Side-chain changes in a minibinder for a redoxin domain protein

The target, a redoxin domain-containing protein from Alphaproteobacteria: MYSRTITIVFLLAFSIALRAAGNPLAPSDMAPNFTAMTSTDSPFELENFRGQWVVFEWTNHECPYVRKHYSSGNMQKTQRLITEDGGIWVSIISSAPGKQGYVTPEEANQLTASRGVYADMILLDPSGEIGRLYMAKTTPQMFLINPAGYIEYMGAIDDKPSSRQASLTGAKNYVLNAWEAAKAGKEINPKVTKPYGCTVKY

The starting binder, 74 residues long: MSRKRRRLLKKLKRKVRRRLRRYKRKFGSLNTKKAKEYVAKKILKLTKRFMRKYGLPAFFEVQANRITRRYLGL

Computed backbone of the complex, before any changes:
């Protein structure tokens, strides 16, 4: 227990430097550990969630691609199905101050209430450090992390790279499919997809 | 998670459930959006106070919020 916790902390610091040099994440990689503050002013550390499935959603409430999923209820339904089935949903906002999608903690909480969100917590990353650590490129961008801390899926929310709400008809939800396969002990396929959306506003 | 943190989690869950039952008795029902928001806010305040007392991370808040959402039908 002691050695793994200390090793992860040192590897995170070392890994941050290496990832800044362009080493990409892939399925089966250990999800990089990090610390952050939630919009409710609670300290978050990914390592504390070992034993739980964790979903990361990079998001920007002003992005038309994100709005497609929230105004339709598709994102909330995806969140609800996973969280009611035991998964932990963590939404991450990496928009810099003054950029599209930037929110204060209070604004994040108001959005949670007004949109009927089922995410367990909202992490605020105004420096972009966490987004850059994960090489997050677009909103929405998704990661599924298993109870041992390894990435099982990463990429888009679904197979329709459009901001139009009509594109949801017949869409294949990659995150729900990955969740269902993982919970059934089945192979996740695909394990990686190209995310779509607005660029993260670093 | 340490053995101490597991015991604290059980204690927090008991406090949250007890407070939720008290609110249901006080209000008779918790069916309106306004009542649910009020109770959820109060449970969060209790949870944050407990977390500050013991230096506990966001995992505890998640667990308390889950109990609360299930109880309120959210």
């Amino acid at each position: 227990m002691y050695s793994r916790t200390i090793t992860i902390v040192f590897l995170l610091a070392f890994s941050i430097a290496l990832r800044a040099a362009g080493n990409p994440l892939a399925p089966s990689d250990m999800a990089p550990n990090f610390t952050a503050m939630t919009s409710t002013d609670s300290p978050f550390e990914l390592e504390n969630f070992r034993g739980q499935w964790v979903v990361f959603e990079w998001t920007n409430h002003e992005c038309p691609y994100v709005r497609k999923h929230y105004s339709s209820g598709n994102m909330q339904k995806t969140q609800r199905l996973i969280t009611e089935d035991g998964g932990i949903w963590v939404s991450i906002i990496s928009s810099a101050p003054g950029k599209q999608g930037y929110v204060t903690p209070e604004e994040a909480n108001q959005l949670t209430a007004s949109r009927g969100v089922y995410a367990d917590m909202i992490l605020l990353d105004p420096s972009g450090e966490i987004g850059r650590l994960y090489m997050a490129k677009t909103t929405p961008q998704m990661f599924l992390i298993n109870p041992a801390g390894y990435i099982e899926y990463m990429g888009a929310i679904d197979d329709k790279p459009s901001s139009r709400q009509a594109s949801l008809t017949g869409a294949k939800n990659y995150v729900l499919n990955a969740w269902e396969a993982a919970k059934a002990g089945k192979e996740i396929n695909p394990k990686v997809t190209k995310p779509y959306g607005c660029t993260v506003k670093y | 998670m340490s053995r101490k943190r597991r015991r604290l989690l059980k204690k927090l869950k008991r406090k949250v459930r007890r407070r939720l039952r008290r609110y249901k008795r006080k209000f008779g029902s918790l069916n309106t959006k306004k009542a649910k928001e009020y109770v959820a806010k109060k449970i969060l305040k209790l949870t944050k106070r407990f977390m500050r007392k013991y230096g506990l991370p966001a995992f505890f808040e998640v667990q308390a919020n889950r109990i609360t959402r299930r109880y309120l039908g959210l």

The binder's second and third helices initially meet the target's polar Thr40–Ser42 stretch, a hydrophobic patch of Phe44, Phe49 and Met121, and the acidic Asp120. All structures and binding outcomes here are computed, not measured. Changes always refer to the binder, and the starting design is the first running best.

1. Binder Arg5, in helix 1, grazes target Asn48, and the binder's loop residue Pro57 rests against it. Would R5H/P57L make a stronger or weaker binder? Far weaker, by prediction. No reliable pose emerges. Proline's rigidity may help position helix 3, but either change could be responsible.

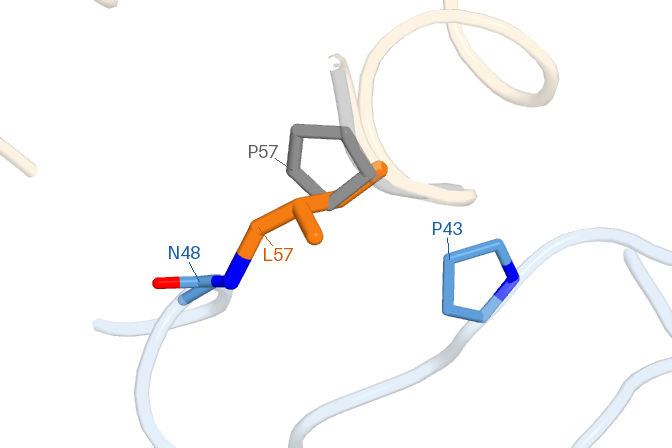
P57L beside target Pro43 and Asn48, with the old side chain gray, the new one orange and target residues blue. Each close-up shows one of several predicted models, with close polar atoms joined by dashes; the discussion ignores those that don't recur across predictions.

2. Glu61, in binder helix 3, hydrogen-bonds to target Thr40 and Ser42. Does E61Q gain or lose affinity? It is predicted to lose a great deal. The binder cannot be placed with confidence. Glutamine is similar in size but neutral, suggesting that these hydroxyls favor a charged acceptor.

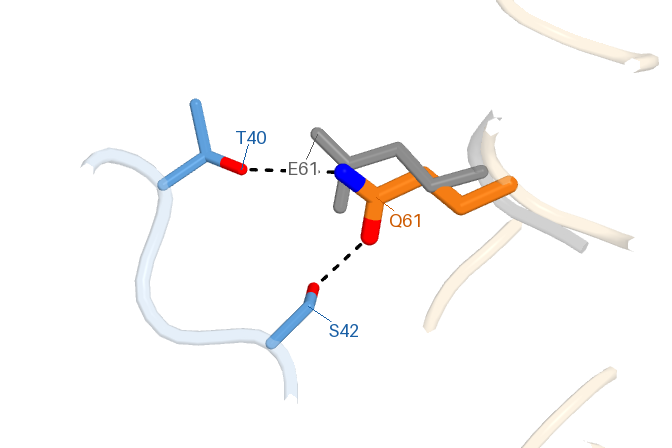
E61Q with target Thr40 and Ser42.

3. Binder Lys48, in helix 2, hydrogen-bonds to target Ser42 and the backbone of Thr40 and Asp41, while binder Arg69, in helix 3, brushes target Tyr118, Ala119 and Asp120. True or false: K48R/R69K binds about as well as the running best? False; predicted binding is far worse. Both charges survive, yet no dependable pose appears, so side-chain shape probably matters at one or both positions.

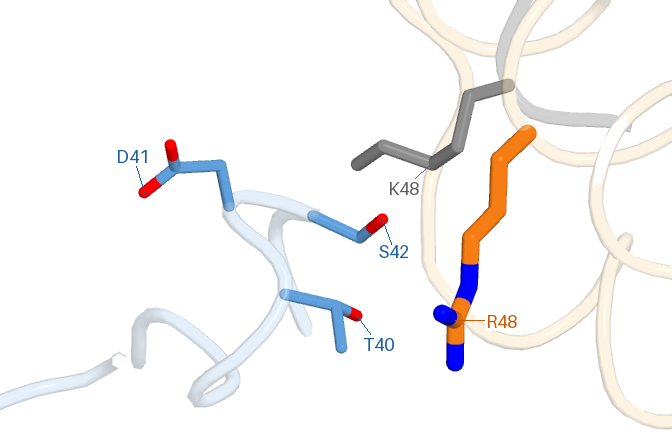
K48R with target Thr40, Asp41 and Ser42.

4. In binder helix 3, Ala58 touches target Phe44 and makes a backbone hydrogen bond with Pro43, while its neighbor Phe59 lies against target Phe49 and Gln52. What does A58L/F59Y do to affinity? It raises predicted affinity, and this variant becomes the running best. Leu58 reaches target Phe44, Phe49 and Met121, Tyr59 meets target Gln52 and Ile88, and binder Arg69 gains a hydrogen bond to the target's Val117 backbone. The Pro43 bond goes, as do binder Pro57's contact with target Asn48 and Val62's with Met121. Fuller coverage of the hydrophobic patch may outweigh these losses, though the changes share the credit.

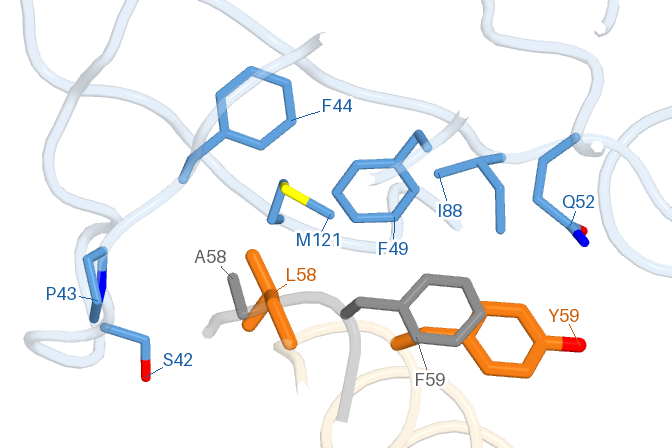
A58L/F59Y with target Phe44, Phe49, Gln52, Ile88 and Met121.

5. Binder Leu58 now fills that patch, and Arg69 holds the target's Val117 backbone. Does L58F/R69L damage the interface? Yes, predicted binding suffers badly. No credible pose remains. Phenylalanine may crowd the patch, and leucine's side chain cannot replace arginine's hydrogen bond.

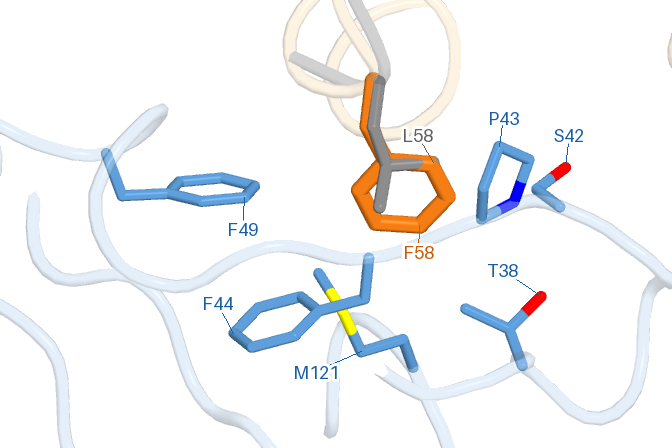
L58F laid onto the earlier design's pose, near target Phe44, Phe49 and Met121.

6. Binder Lys26, in helix 1, has no lasting target contact, whereas Leu58 lies on target Phe44, Phe49 and Met121. How does K26R/L58A alter the interaction? The modelled interaction is greatly diminished. Arg26 also makes no lasting contact. Ala58 recovers its original contacts, nearby packing reverts, and binder Arg69 loses its bond to target Val117. Losing leucine's bulk is the likelier cause, although it is not tested alone.

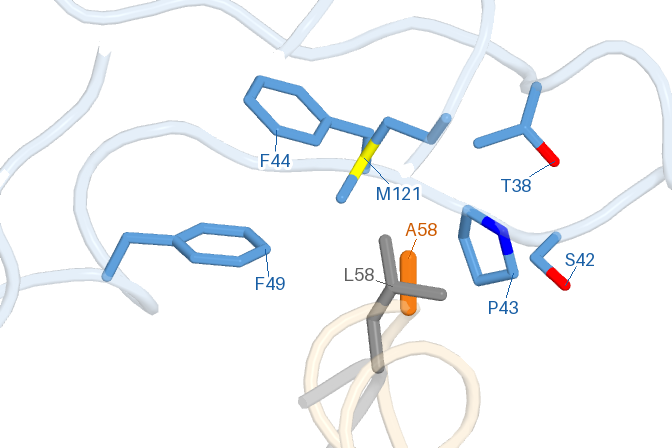
L58A with target Pro43, Phe44, Phe49 and Met121.

7. Arg66, in binder helix 3, forms a salt bridge with target Asp120 and hydrogen-bonds to the backbone of Thr83 and Gly87. Would R66N bind more strongly or more weakly? Much more weakly, the prediction says. No trustworthy pose is found. Short, neutral asparagine cannot make the salt bridge and probably cannot reach those backbone groups.

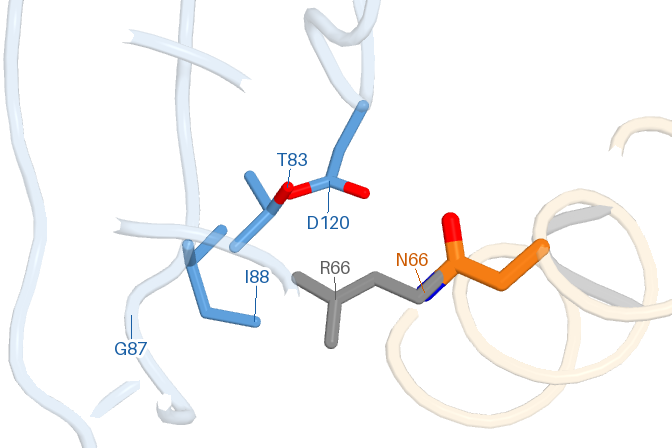
R66N laid onto the earlier design's pose, near target Thr83, Gly87 and Asp120.

8. Binder Leu58 covers the hydrophobic patch, and Arg69 bonds to target Val117. Does L58M/R69P gain or lose affinity? Computed affinity falls sharply. The pose shifts, Met58 keeps target Phe44 and Met121 but trades Phe49 for Thr38 and Ser42, and Pro69 holds no steady contact. Proline may also distort helix 3, so methionine's share of the loss is unclear.

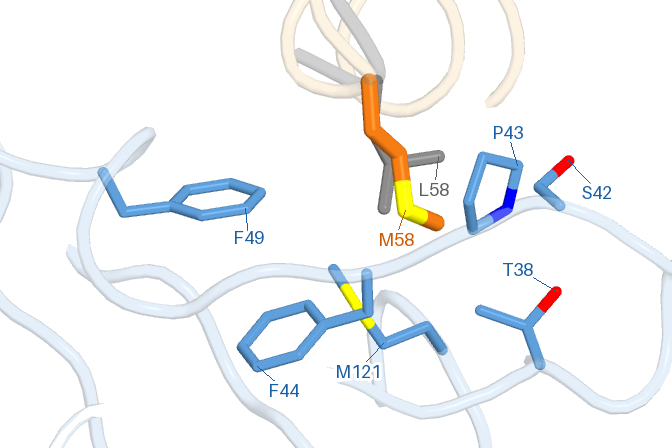
L58M with target Thr38, Ser42, Phe44, Phe49 and Met121.

9. Binder Arg69 donates a hydrogen bond to the target's Val117 backbone. True or false: R69I binds about as well as the running best? False; it is expected to bind far worse. Its placement is uncertain. This lone change shows that the position matters, probably because a short hydrocarbon lacks arginine's reach and donor groups.

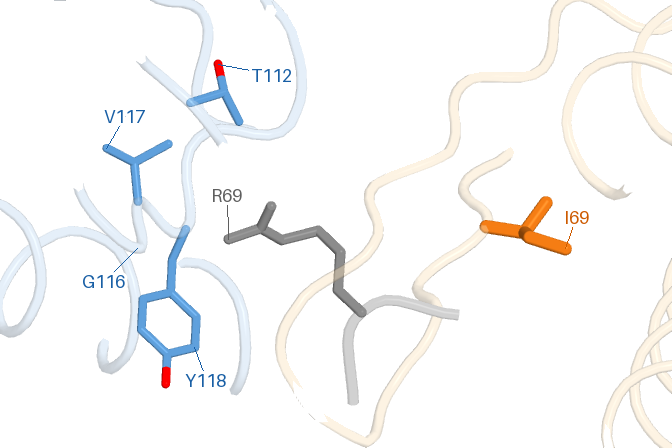
R69I laid onto the earlier design's pose, near target Val117 and Tyr118.

10. Binder Tyr59 sits against target Gln52 and Ile88. What does Y59L do to affinity? Predicted affinity is about unchanged, and tyrosine stays. Leu59 only skims target Phe49, Gln52 and Ile88, so neither the ring nor its hydroxyl seems essential.

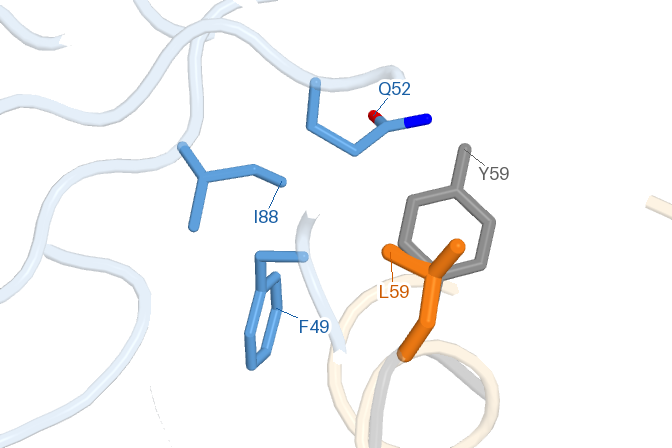
Y59L with target Phe49, Gln52 and Ile88.

11. Binder Glu61 accepts hydrogen bonds from target Thr40 and Ser42. Does E61D damage the interface? Yes, severely, according to the prediction. No convincing pose forms. Aspartate keeps the charge but is one carbon shorter, so reach appears to matter too.

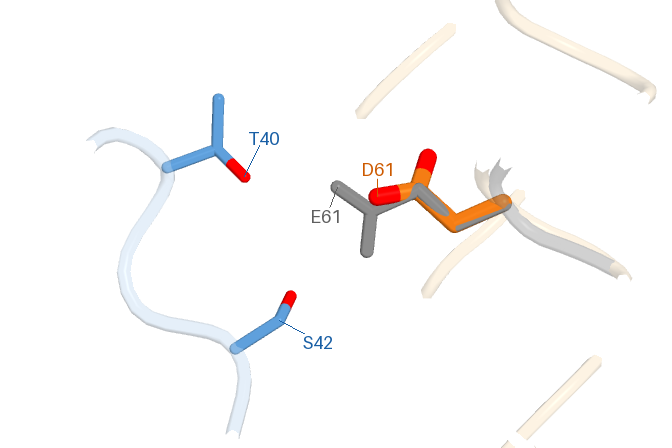
E61D laid onto the earlier design's pose, near target Thr40 and Ser42.

12. Binder Arg69 bonds to target Val117, while its neighbor Arg70 has no persistent contact. How does R69S/R70H alter the interaction? The predicted interaction is much weaker. Neither new residue engages the target steadily. Serine is probably too short to reach Val117, though the change at 70 may contribute.

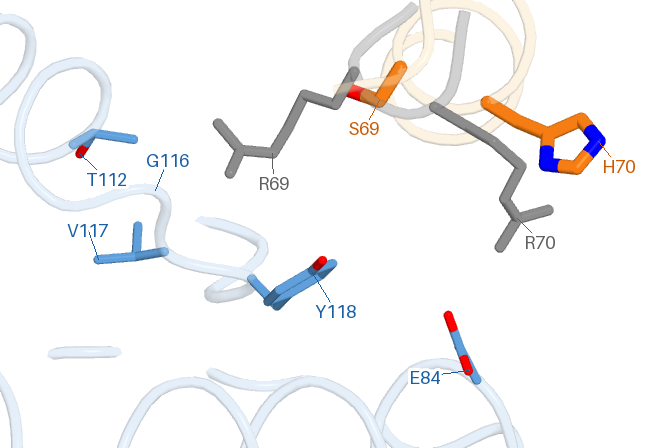
R69S/R70H with target Glu84, Val117 and Tyr118.

13. Binder Tyr59 contacts target Gln52 and Ile88, and Arg69 bonds to target Val117. Would Y59T/R69H be a stronger or weaker binder? A far weaker one, as modelled. Thr59 moves onto target Phe49, and His69 scarcely reaches Val117. Since position 59 tolerates leucine, the lost hydrogen bond is the main suspect, but threonine is not cleared.

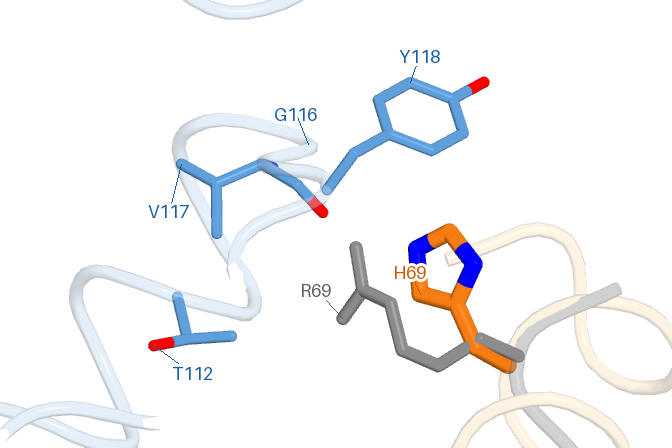
R69H with target Val117 and Tyr118.

14. Binder Leu58 meets target Phe44, Phe49 and Met121, and Arg69 meets the target's Val117 backbone. Does L58M/R69K gain or lose affinity? It loses heavily in the prediction. Lys69 preserves the hydrogen bond, while Met58 again leaves target Phe49 for Thr38 and Ser42. Methionine may fit the patch poorly, or lysine may be an inadequate substitute despite the bond.

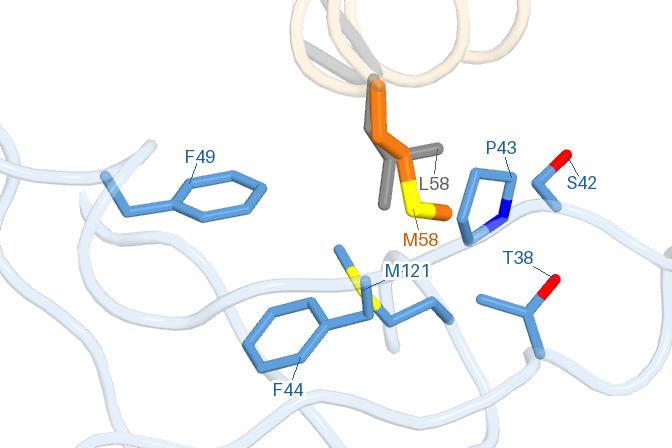
L58M with target Thr38, Ser42, Phe44, Phe49 and Met121.

15. Binder Glu61 still bonds to target Thr40 and Ser42. True or false: E61Q, now on the Leu58/Tyr59 background, binds about as well as the running best? False; predicted binding is worse, though less drastically than in step 2. Gln61 keeps these bonds, but binder Lys48 loses its bond to target Ser42. Glutamate's charge may therefore also help position the lysine.

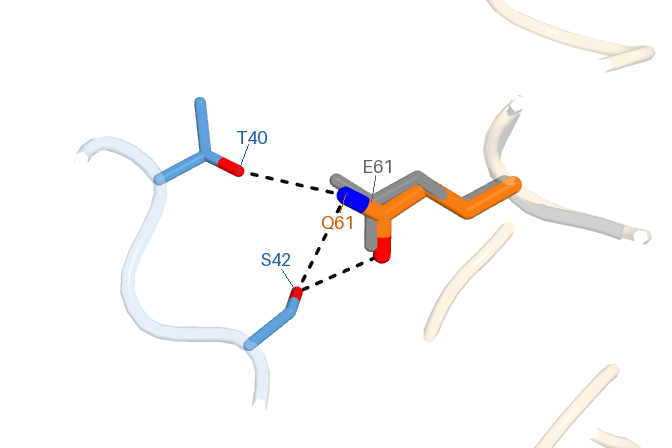
E61Q with target Thr40 and Ser42.

16. Binder Arg66 links target Asp120 with the backbone of Thr83 and Gly87. What does R66P do to affinity? It lowers expected affinity steeply. The complex has no well-defined pose. Like asparagine, proline lacks charge and reach, and it may also kink the helix.

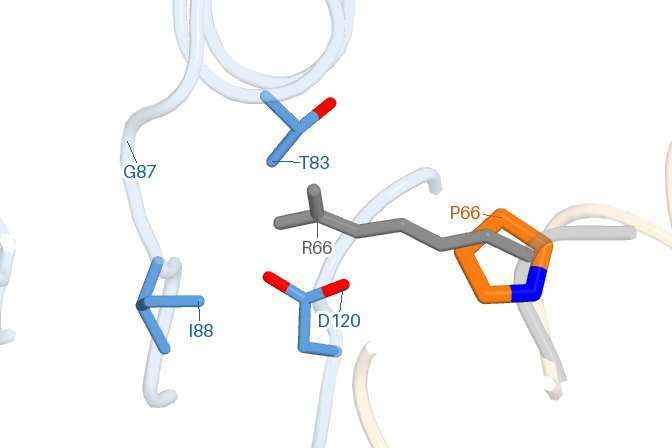
R66P laid onto the earlier design's pose, near target Thr83, Gly87 and Asp120.

17. Glu37, in binder helix 2, makes no sustained target contact. Does E37M damage the interface? No, predicted binding benefits, and this becomes the running best. Met37 settles against Gln110 and Ala113 on a target helix, and binder Arg69 adds packing against target Val117. A flexible nonpolar chain probably buries surface that charged glutamate leaves exposed.

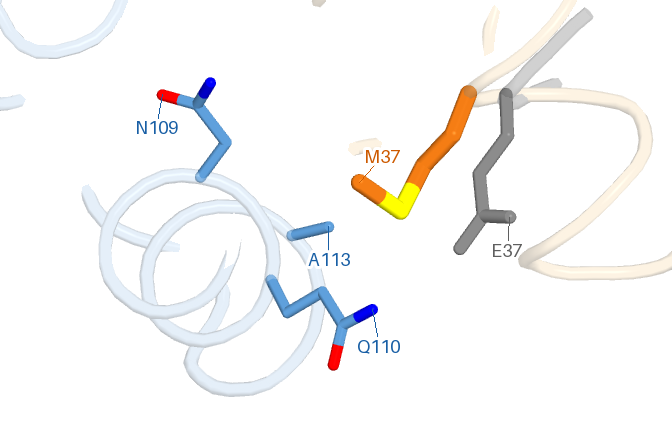
E37M with target Asn109, Gln110 and Ala113.

18. Binder Lys33, in helix 2, leans on target Ala113, and binder Val62, in helix 3, on target Asp120. How does K33S/V62I alter the interaction? The computed interaction is about the same, so neither change is kept. Ile62 adds target Phe49, Ile88 and Met121, and binder Arg69 gains a bond to the target's Ala119 backbone. However, Ser33 loses target Ala113, and binder Tyr59 leaves target Gln52 and Ile88. The gains and losses may cancel.

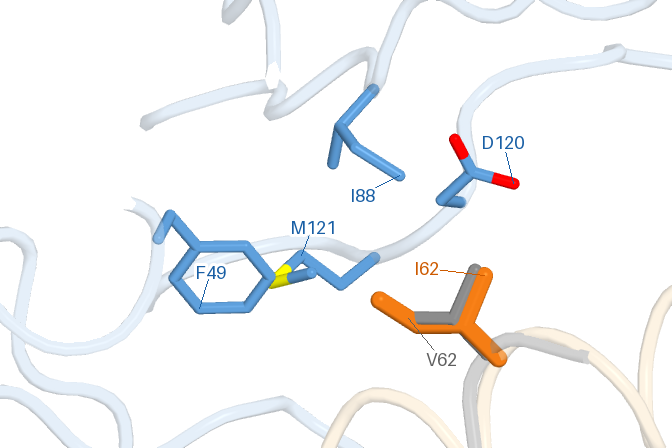
V62I with target Phe49, Ile88, Asp120 and Met121.

The best design overall carries E37M/A58L/F59Y and is predicted, with a confident interface, to bind far better than the start: MSRKRRRLLKKLKRKVRRRLRRYKRKFGSLNTKKAKMYVAKKILKLTKRFMRKYGLPLYFEVQANRITRRYLGL

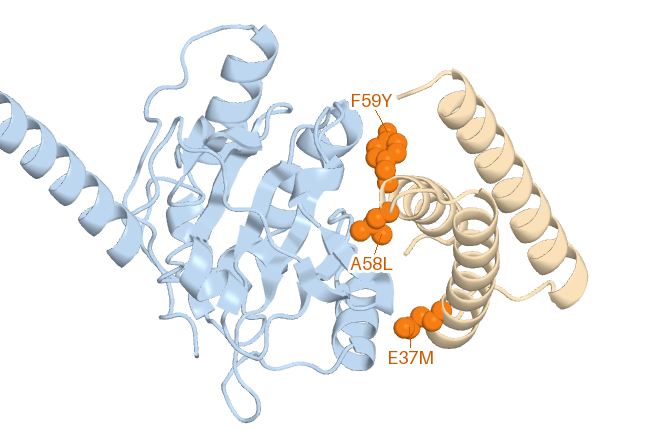
The final complex, with the target pale blue, the binder pale orange and side chains that differ from the start as orange spheres.

For this target, the predictions favor nonpolar packing surrounded by long, charged side chains. Leucine at binder position 58 suits target Phe44, Phe49 and Met121, and methionine at 37 suits target Gln110 and Ala113. Binder Lys48 and Glu61 serve the target's Thr40–Ser42 stretch, Arg66 pairs with target Asp120 and nearby backbone, and Arg69 reaches target Val117. Position 59 accepts tyrosine or leucine, and 62 appears to accept valine or isoleucine.

The predictions argue against shortening or neutralizing binder Glu61, Arg66 or Arg69, and against proline within helix 3. Arginine at 48 and alanine, methionine or phenylalanine at 58 also look unfavorable, though those substitutions are tested only alongside other changes.